# Mutating a minibinder against an SCP domain-containing protein

The target was an SCP domain-containing protein from Bacillaceae.

Target sequence: MKEGFEYQLFDLTNASRVMHGLGVLEWDDQVRVTARKHSADMAENSYFSHTNPEGQSPFDRMEEDDIAFSVAGENLAYGQFSSIFAHEGLMNSLGHRENILKSDFKLLGVGVAFGPKHEPYFTENFYSKRKF

Starting binder sequence: MKKEEFRENFLKLKDKDEDLFGENEKVVEYIEKKVLSDEKRRKAFFDGAITYLKESNNSAKNSVIRIILKLLYIKYIN

Structure prediction before any mutation:
């Protein structure tokens, strides 16, 4: 189920951070909603991009959902039928790996949705809260 | 059935007997205490690991992934 894939990718992300001497990211249900919506949009409309058809970036989507961030990032994965494969691929991609290992991030939401052939779409939304 | 499927595919991995735990105590403790101790998370990893093992080419290159597979085998399959 999609929740199992979400937990698994979250845990793999944090395990990799621990291996690299970083702190774990906190599970954030609020940004998880943002991540799930993007995965569902990509699955329903058959696209794979940080920018949705309306022209919104990940930052635009997080702002729309009232996520107040000082720094933010997004990783996407598609088509792997295991979060273990997805995580392996993300860690082998320099840009995705940089997000996973970025010390500035404190919170993570993972959202999974399935396309019409049950292909999974994964979104990781990372951020740190804005402070005054 | 699923346990035997995991066992069969895990035993095919190259370097499955490599001692990863001594060099990675911090991440091993994290995985054991925060991930695999929880039944829902453990079940998700077990299911995902079977899929991964069946499609891997007898190789798991990422160290975190190898640690998780070995912990599942030692603690829940073997």
């Amino acid at each position: 189920m999609k929740e199992g894939f979400e937990y698994q990718l979250f845990d793999l992300t944090n395990a990799s951070r621990v291996m690299h001497g970083l702190g774990v990211l906190e599970w954030d249900d609020q940004v998880r909603v943002t991540a799930r919506k993007h995965s569902a949009d990509m699955a329903e409309n058959s696209y794979f991009s940080h920018t949705n058809p309306e022209g919104q970036s990940p930052f635009d989507r997080m702002e729309e959902d009232d996520i107040a961030f000082s720094v933010a990032g997004e990783n996407l994965a598609y088509g792997q039928f295991s979060s273990i494969f997805a995580h392996e691929g993300l860690m082998n991609s320099l840009g995705h790996r940089e997000n996973i290992l970025k010390s500035d991030f404190k919170l993570l939401g993972v959202g999974v949705a399935f396309g019409p052939k049950h292909e999974p779409y994964f979104t990781e939304n990372f951020y740190s809260k804005r402070k005054f | 059935m699923k346990k035997e499927e995991f066992r069969e595919n895990f035993l095919k991995l190259k370097d499955k007997d490599e001692d990863l735990f001594g060099e990675n105590e911090k991440v091993v403790e994290y995985i054991e205490k925060k991930v695999l101790s929880d039944e829902k998370r453990r079940k998700a990893f077990f299911d995902g690991a079977i899929t991964y093992l069946k499609e891997s080419n007898n190789s798991a290159k990422n160290s975190v992934i190898r640690i998780i597979l070995k912990l599942l085998y030692i603690k829940y399959i073997n």

All structures and effects on binding described here were computed from predictions of the interface, not measured.

## Trial 1: F45K+E55W

Both mutations fell in binder helix 3, where F45 lay against target Q8, D11 and L12, and E55 against target F85. After F45K+E55W, the binder showed a large loss in predicted affinity relative to the starting design, which remained the current lead.

The variant could not be placed reliably on the target. Putting a charge where an aromatic ring had covered target L12 was a plausible cause, although E55W may have contributed.

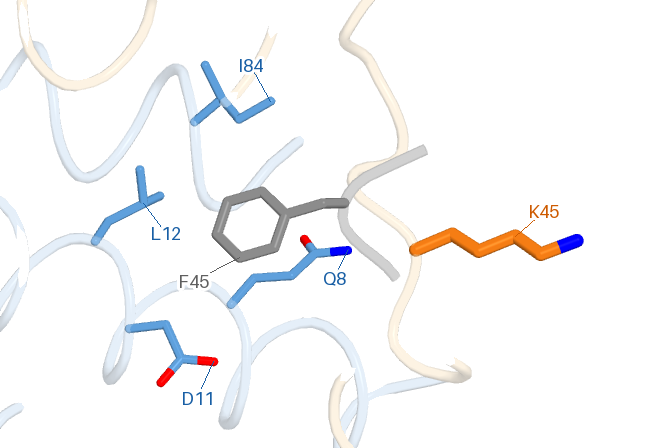
F45K beside target Q8, D11, L12 and I84, with the old side chain gray, the new one orange and target residues blue. In every panel, a dashed line is a polar contact in that particular model; only those that persist from model to model count as bonds in the text.

## Trial 2: K26L+V35I+E55I+I65V

In binder helix 2, K26 grazed target V18 and V35 met target D11. Binder E55 touched target F85, while I65, in helix 4, touched target I84 and E88. Under these mutations, predicted affinity held steady, and the current lead was kept.

Binder I55 added target F81, whereas the shorter V65 lost target E88. Binder K61 gained a backbone hydrogen bond to that glutamate, but contacts with target G4 and S82 disappeared. Gains and losses may have cancelled.

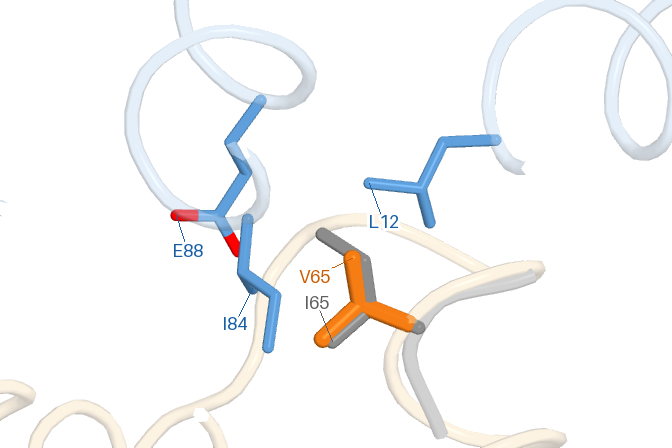
I65V with target L12, I84 and E88.

## Trial 3: A44F+E55K

Binder A44, in helix 3, sat against target G4 and made a backbone hydrogen bond to Q8; binder E55 rested on target F85. With A44F+E55K, modelled binding came out stronger, and this variant became the current lead.

Binder F44 kept alanine's contacts and added target Y7, while K55 spanned target F81 and F85. Binder K40 formed a salt bridge with target E3, though contacts with target S82 were lost. Having no side chain, target G4 probably left room for a ring to fill, but neither mutation was tested alone.

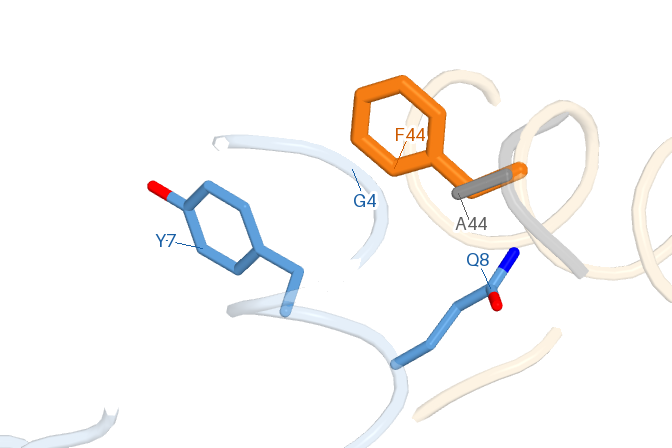
A44F with target G4, Y7 and Q8.

## Trial 4: R41N

Binder R41, in helix 3, touched target Y7 and formed a salt bridge with D11. The R41N variant gave predicted parity with the current lead and was not adopted.

Binder N41 hydrogen-bonded to target D11, while F44 shifted from target Y7 to F5 and lost its backbone bond to Q8. The binder K40 salt bridge also went. Apparently neither ion pair was essential, as is common where water competes for charged groups.

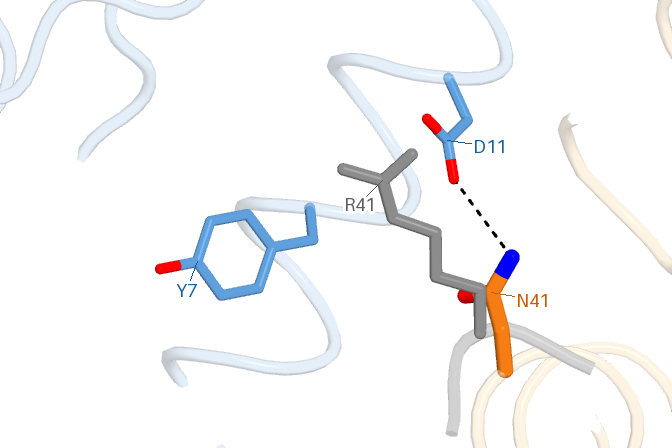
R41N with target Y7 and D11.

## Trial 5: V27P+I65P

Binder V27, in helix 2, nestled among target A15, V18 and M19; binder I65 met target I84 and E88. The prediction for V27P+I65P was greatly reduced binding, so the current lead stood.

Binder P27 lost target V18, but P65 added target H87, and further contacts appeared elsewhere. These changes hardly explained the loss. Proline lacks the backbone NH used in helical hydrogen bonds, so strain in either helix was a likelier cause.

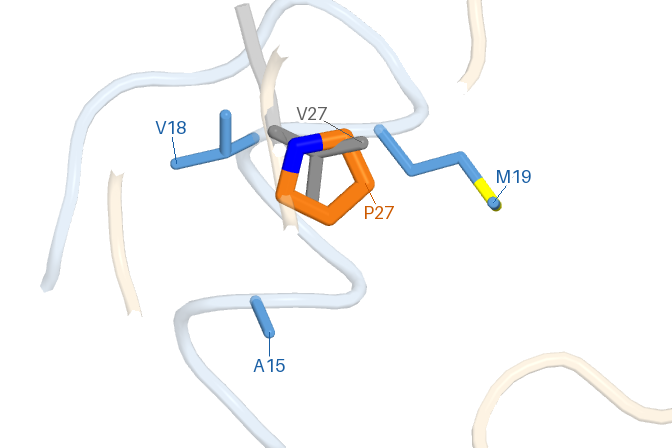
V27P with target A15, V18 and M19.

## Trial 6: K26E+R41Y+V64I+I65G

Binder K26 skimmed target V18, and R41 engaged target Y7 and D11. In binder helix 4, V64 covered target A15, S16 and M19, and I65 covered target I84 and E88. The combination was expected to weaken binding severely and was dropped.

No dependable bound arrangement emerged. Glycine may have removed packing and loosened helix 4, or isoleucine may have crowded position 64, but the four effects could not be separated.

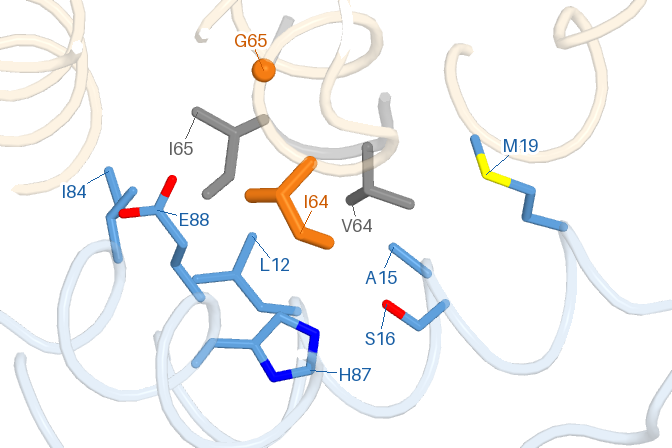
V64I+I65G with target L12, A15, S16, M19, I84, H87 and E88.

## Trial 7: N24Y

Binder N24, in the loop before helix 2, leaned on target M19. After N24Y, the binder showed a large loss in computed affinity relative to the current lead, which was retained.

Binder Y24 only brushed target M19, and binder S63 lost its contact with that methionine. The bulky ring probably could not fit where asparagine had, disturbing the way the loop and helix 4 closed around target M19.

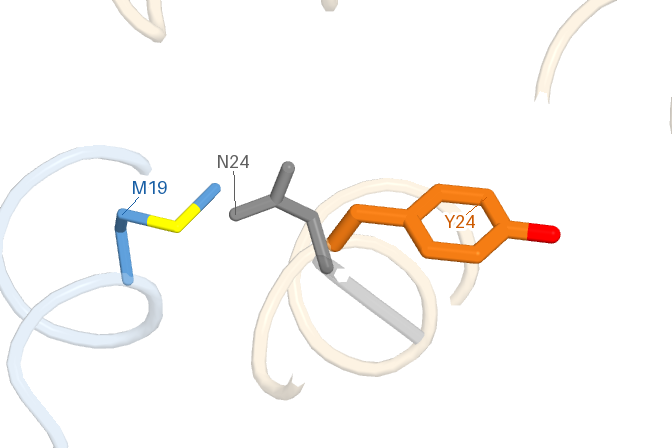
N24Y with target M19.

## Trial 8: K40Y+Y52L

In binder helix 3, K40 formed a salt bridge with target E3, while Y52 lay across target I84, F85 and E88 and hydrogen-bonded to E88. Under K40Y+Y52L, predicted affinity fell sharply, and the pair was discarded.

Binder Y40 made no lasting contact. Binder L52 kept tyrosine's neighbours but not its hydrogen bond, and packing shifted elsewhere, with binder I31 leaving target A15. Losing the ring and hydroxyl at position 52 was a likely cost, though not one tested separately.

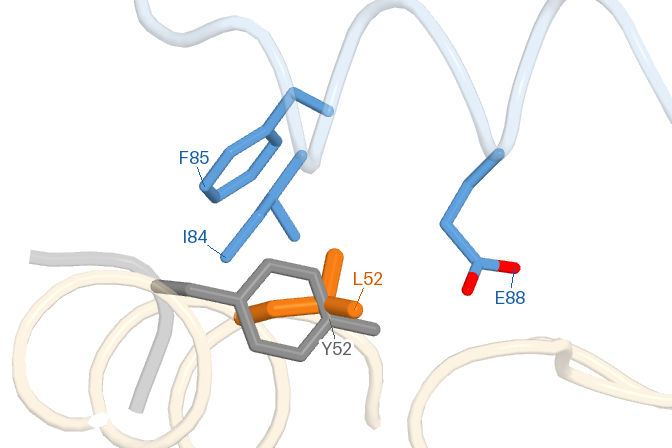
Y52L with target I84, F85 and E88.

## Trial 9: F44I

Binder F44 contacted target G4 and Y7, with a backbone hydrogen bond to Q8. With F44I, modelled binding came out about equal to that of the current lead, so phenylalanine stayed.

Binder I44 preserved those interactions and also pressed against target Q8, although the binder K40 salt bridge disappeared. This suggested that hydrophobic bulk mattered more here than aromaticity.

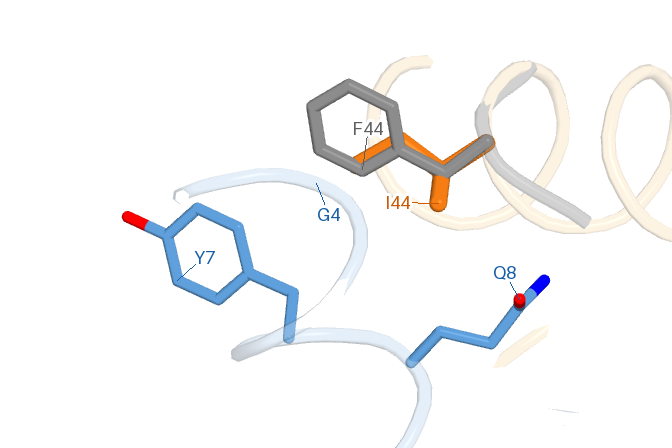
F44I with target G4, Y7 and Q8.

## Trial 10: K40I+R41P

Binder K40 and R41 formed salt bridges with target E3 and D11, respectively, and R41 also touched target Y7. The K40I+R41P variant gave predicted parity, leaving the current lead unchanged.

Neither new residue held on to the target. Binder F44 moved toward target M1 and F5, giving up Y7 and the bond to Q8. Both salt bridges again looked dispensable, which pointed toward Y52L as the main problem in trial 8. Proline was perhaps tolerated because it sat near the start of helix 3.

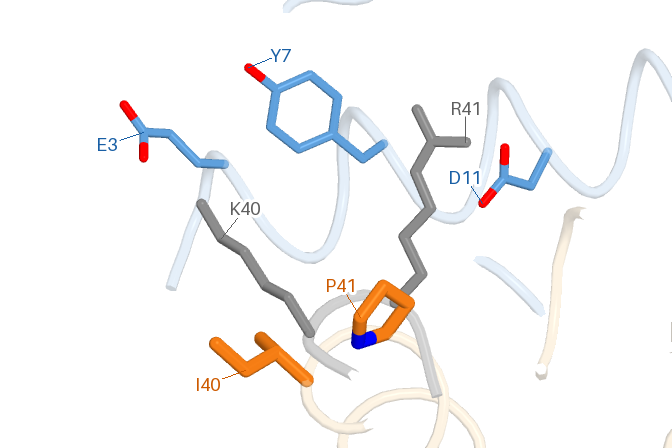
K40I+R41P with target E3, Y7 and D11.

## Trial 11: K26W+V27M

Binder K26 lightly touched target V18, while V27 fitted against target A15, V18 and M19. The prediction for K26W+V27M was reduced binding, and neither mutation was kept.

Binder W26 lay on target V18 and M19, and M27 retained valine's partners. However, binder Y30 lost target N14, I31 lost target A15, and the K40 salt bridge broke. The larger side chains may have propped helix 2 away from the target, gaining local contact at their neighbours' expense.

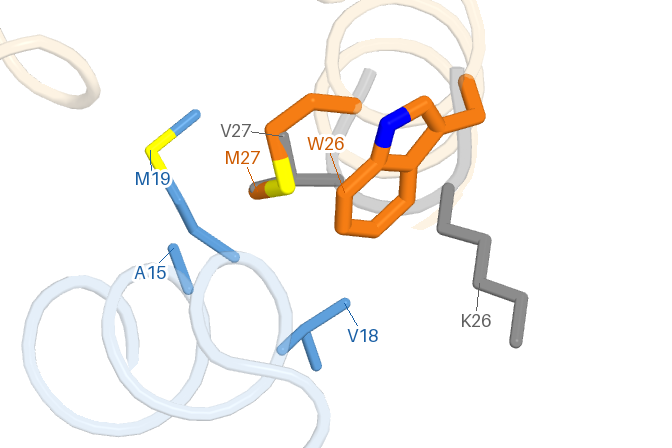
K26W+V27M with target A15, V18 and M19.

## Trial 12: V27F+G48V

Binder V27 occupied the patch formed by target A15, V18 and M19; G48, in binder helix 3, scarcely reached target Q8 and I84. V27F+G48V was expected to weaken binding greatly, so the current lead stood.

The complex was too uncertain for contacts to be read. Phenylalanine may have overfilled position 27, consistent with the methionine variant, but branched valine at position 48 could also have clashed.

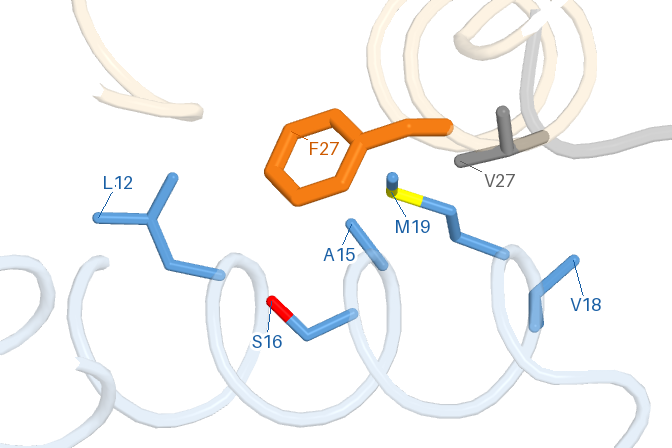
V27F with target L12, A15, S16, V18 and M19.

## Trial 13: G48N

Binder G48, with its faint contacts to target Q8 and I84, was next mutated alone. After G48N, the binder showed a gain in predicted affinity and became the current lead, now carrying A44F+G48N+E55K.

Binder N48 hydrogen-bonded to target Q8 and rested against S82. Binder F44 settled onto target M1 and F5, and F45 reached target I84, while contacts with target Y7 and E3 were lost. A small amide probably suited this polar gap, supplying side-chain interactions that glycine could not.

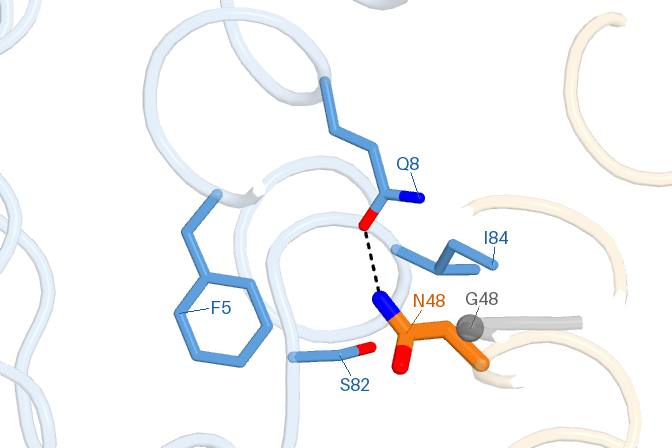
G48N with target F5, Q8, S82 and I84.

## Trial 14: N24L+F45Y

Binder N24 now only grazed target M19, whereas F45 was surrounded by target Q8, D11, L12 and I84. Under N24L+F45Y, computed affinity dropped steeply, and the current lead was kept.

No trustworthy placement was found. Tyrosine's hydroxyl may have lacked room or a partner, or leucine may have disturbed a loop shape that asparagine favored. Both positions had featured in earlier large losses, so either mutation could have been responsible.

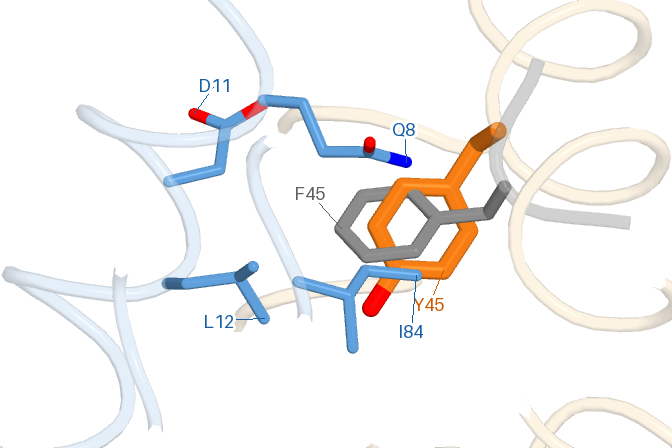
F45Y with target Q8, D11, L12 and I84.

## Trial 15: E23G+K26A+A49L+T51E

Binder loop residue E23 had no persistent target contact, and K26 skimmed target V18. In binder helix 3, A49 just reached target I84, and T51 brushed target F81 and F85. With these mutations, modelled binding came out stronger, and all four entered the current lead.

Binder L49 now sat firmly against target I84, although I65 lost target E88. Binder G23, A26 and E51 made marginal contact at most. Better hydrophobic cover of target I84 was the most visible explanation, but the other mutations may have helped through loop or helix shape.

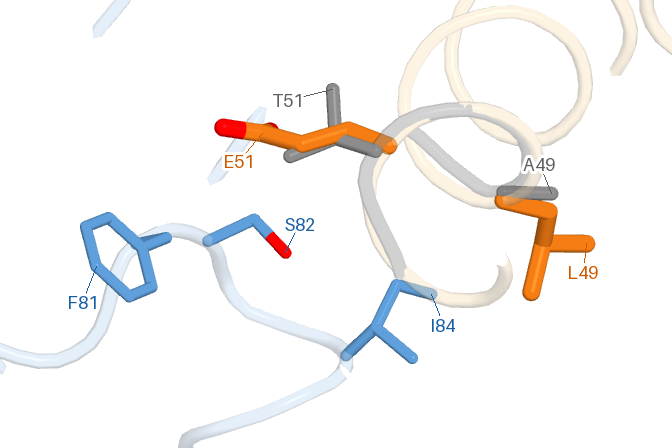
A49L+T51E with target F81, S82 and I84.

## Trial 16: F44E

Binder F44 lay among target M1, G4, F5 and Q8. The F44E variant gave a predicted affinity loss and was not adopted.

Binder E44 made only a backbone hydrogen bond to target Q8. Added contacts from binder N48 to target Q8 and from I65 to target E88 evidently did not compensate. A carboxylate probably suited this largely nonpolar patch poorly, in keeping with the earlier tolerance of isoleucine.

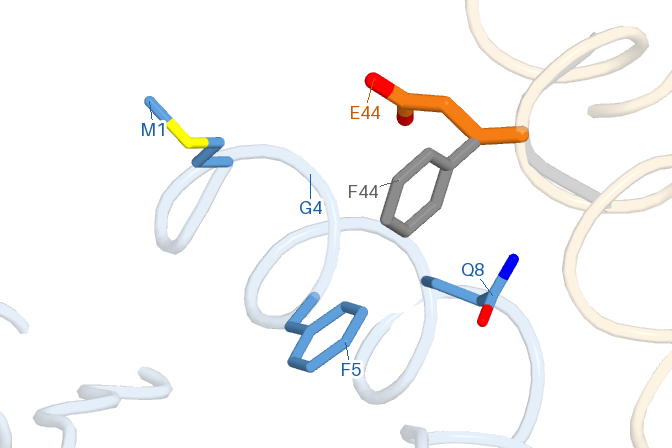
F44E with target M1, G4, F5 and Q8.

## The resulting design: E23G+K26A+A44F+G48N+A49L+T51E+E55K

The best design came from trial 15 and included the mutations from trials 3 and 13. Its predicted binding was far better than that of the starting design, and its interface was modelled with confidence.

Final binder sequence: MKKEEFRENFLKLKDKDEDLFGGNEAVVEYIEKKVLSDEKRRKFFFDNLIEYLKKSNNSAKNSVIRIILKLLYIKYIN

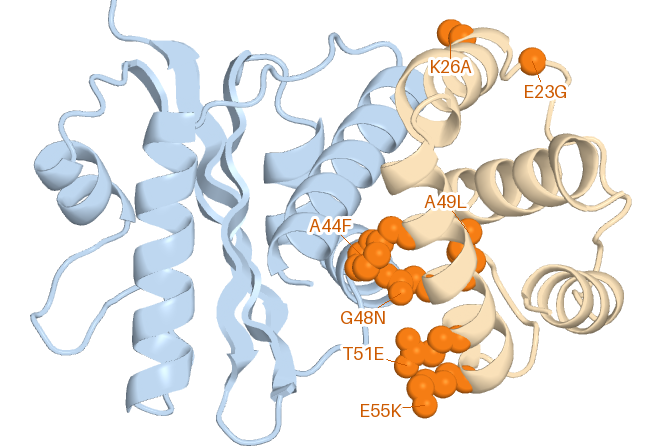
The whole final complex, with the target pale blue, the binder pale orange and side chains that differ from the start as orange spheres.

## What this target wanted from a binder

The predictions favored a largely hydrophobic face on binder helix 3, with well-placed hydrogen bonds. Position 44 suited a bulky nonpolar residue, phenylalanine or isoleucine, over target G4. Binder F45 covered target L12 and its neighbours, N48 offered a small amide to target Q8, and Y52 combined packing on target I84 and F85 with a hydrogen bond to E88. Binder L49 against target I84 and K55 along target F81 and F85 extended this face, though each arrived with other mutations.

Around target A15, V18 and M19, the predictions favored keeping compact valines at binder positions 27 and 64, supported by Y30 and I31, with asparagine at loop position 24. Binder position 65 appeared to accept isoleucine or valine against target I84. The salt bridges from binder positions 40 and 41 added little to predicted affinity.

The clearest things to avoid were tyrosine at binder position 24 and glutamate at 44, each tested alone. Combined mutations also argued, less directly, against replacing F45 or Y52, enlarging V27, introducing proline at 27, or placing proline or glycine at 65.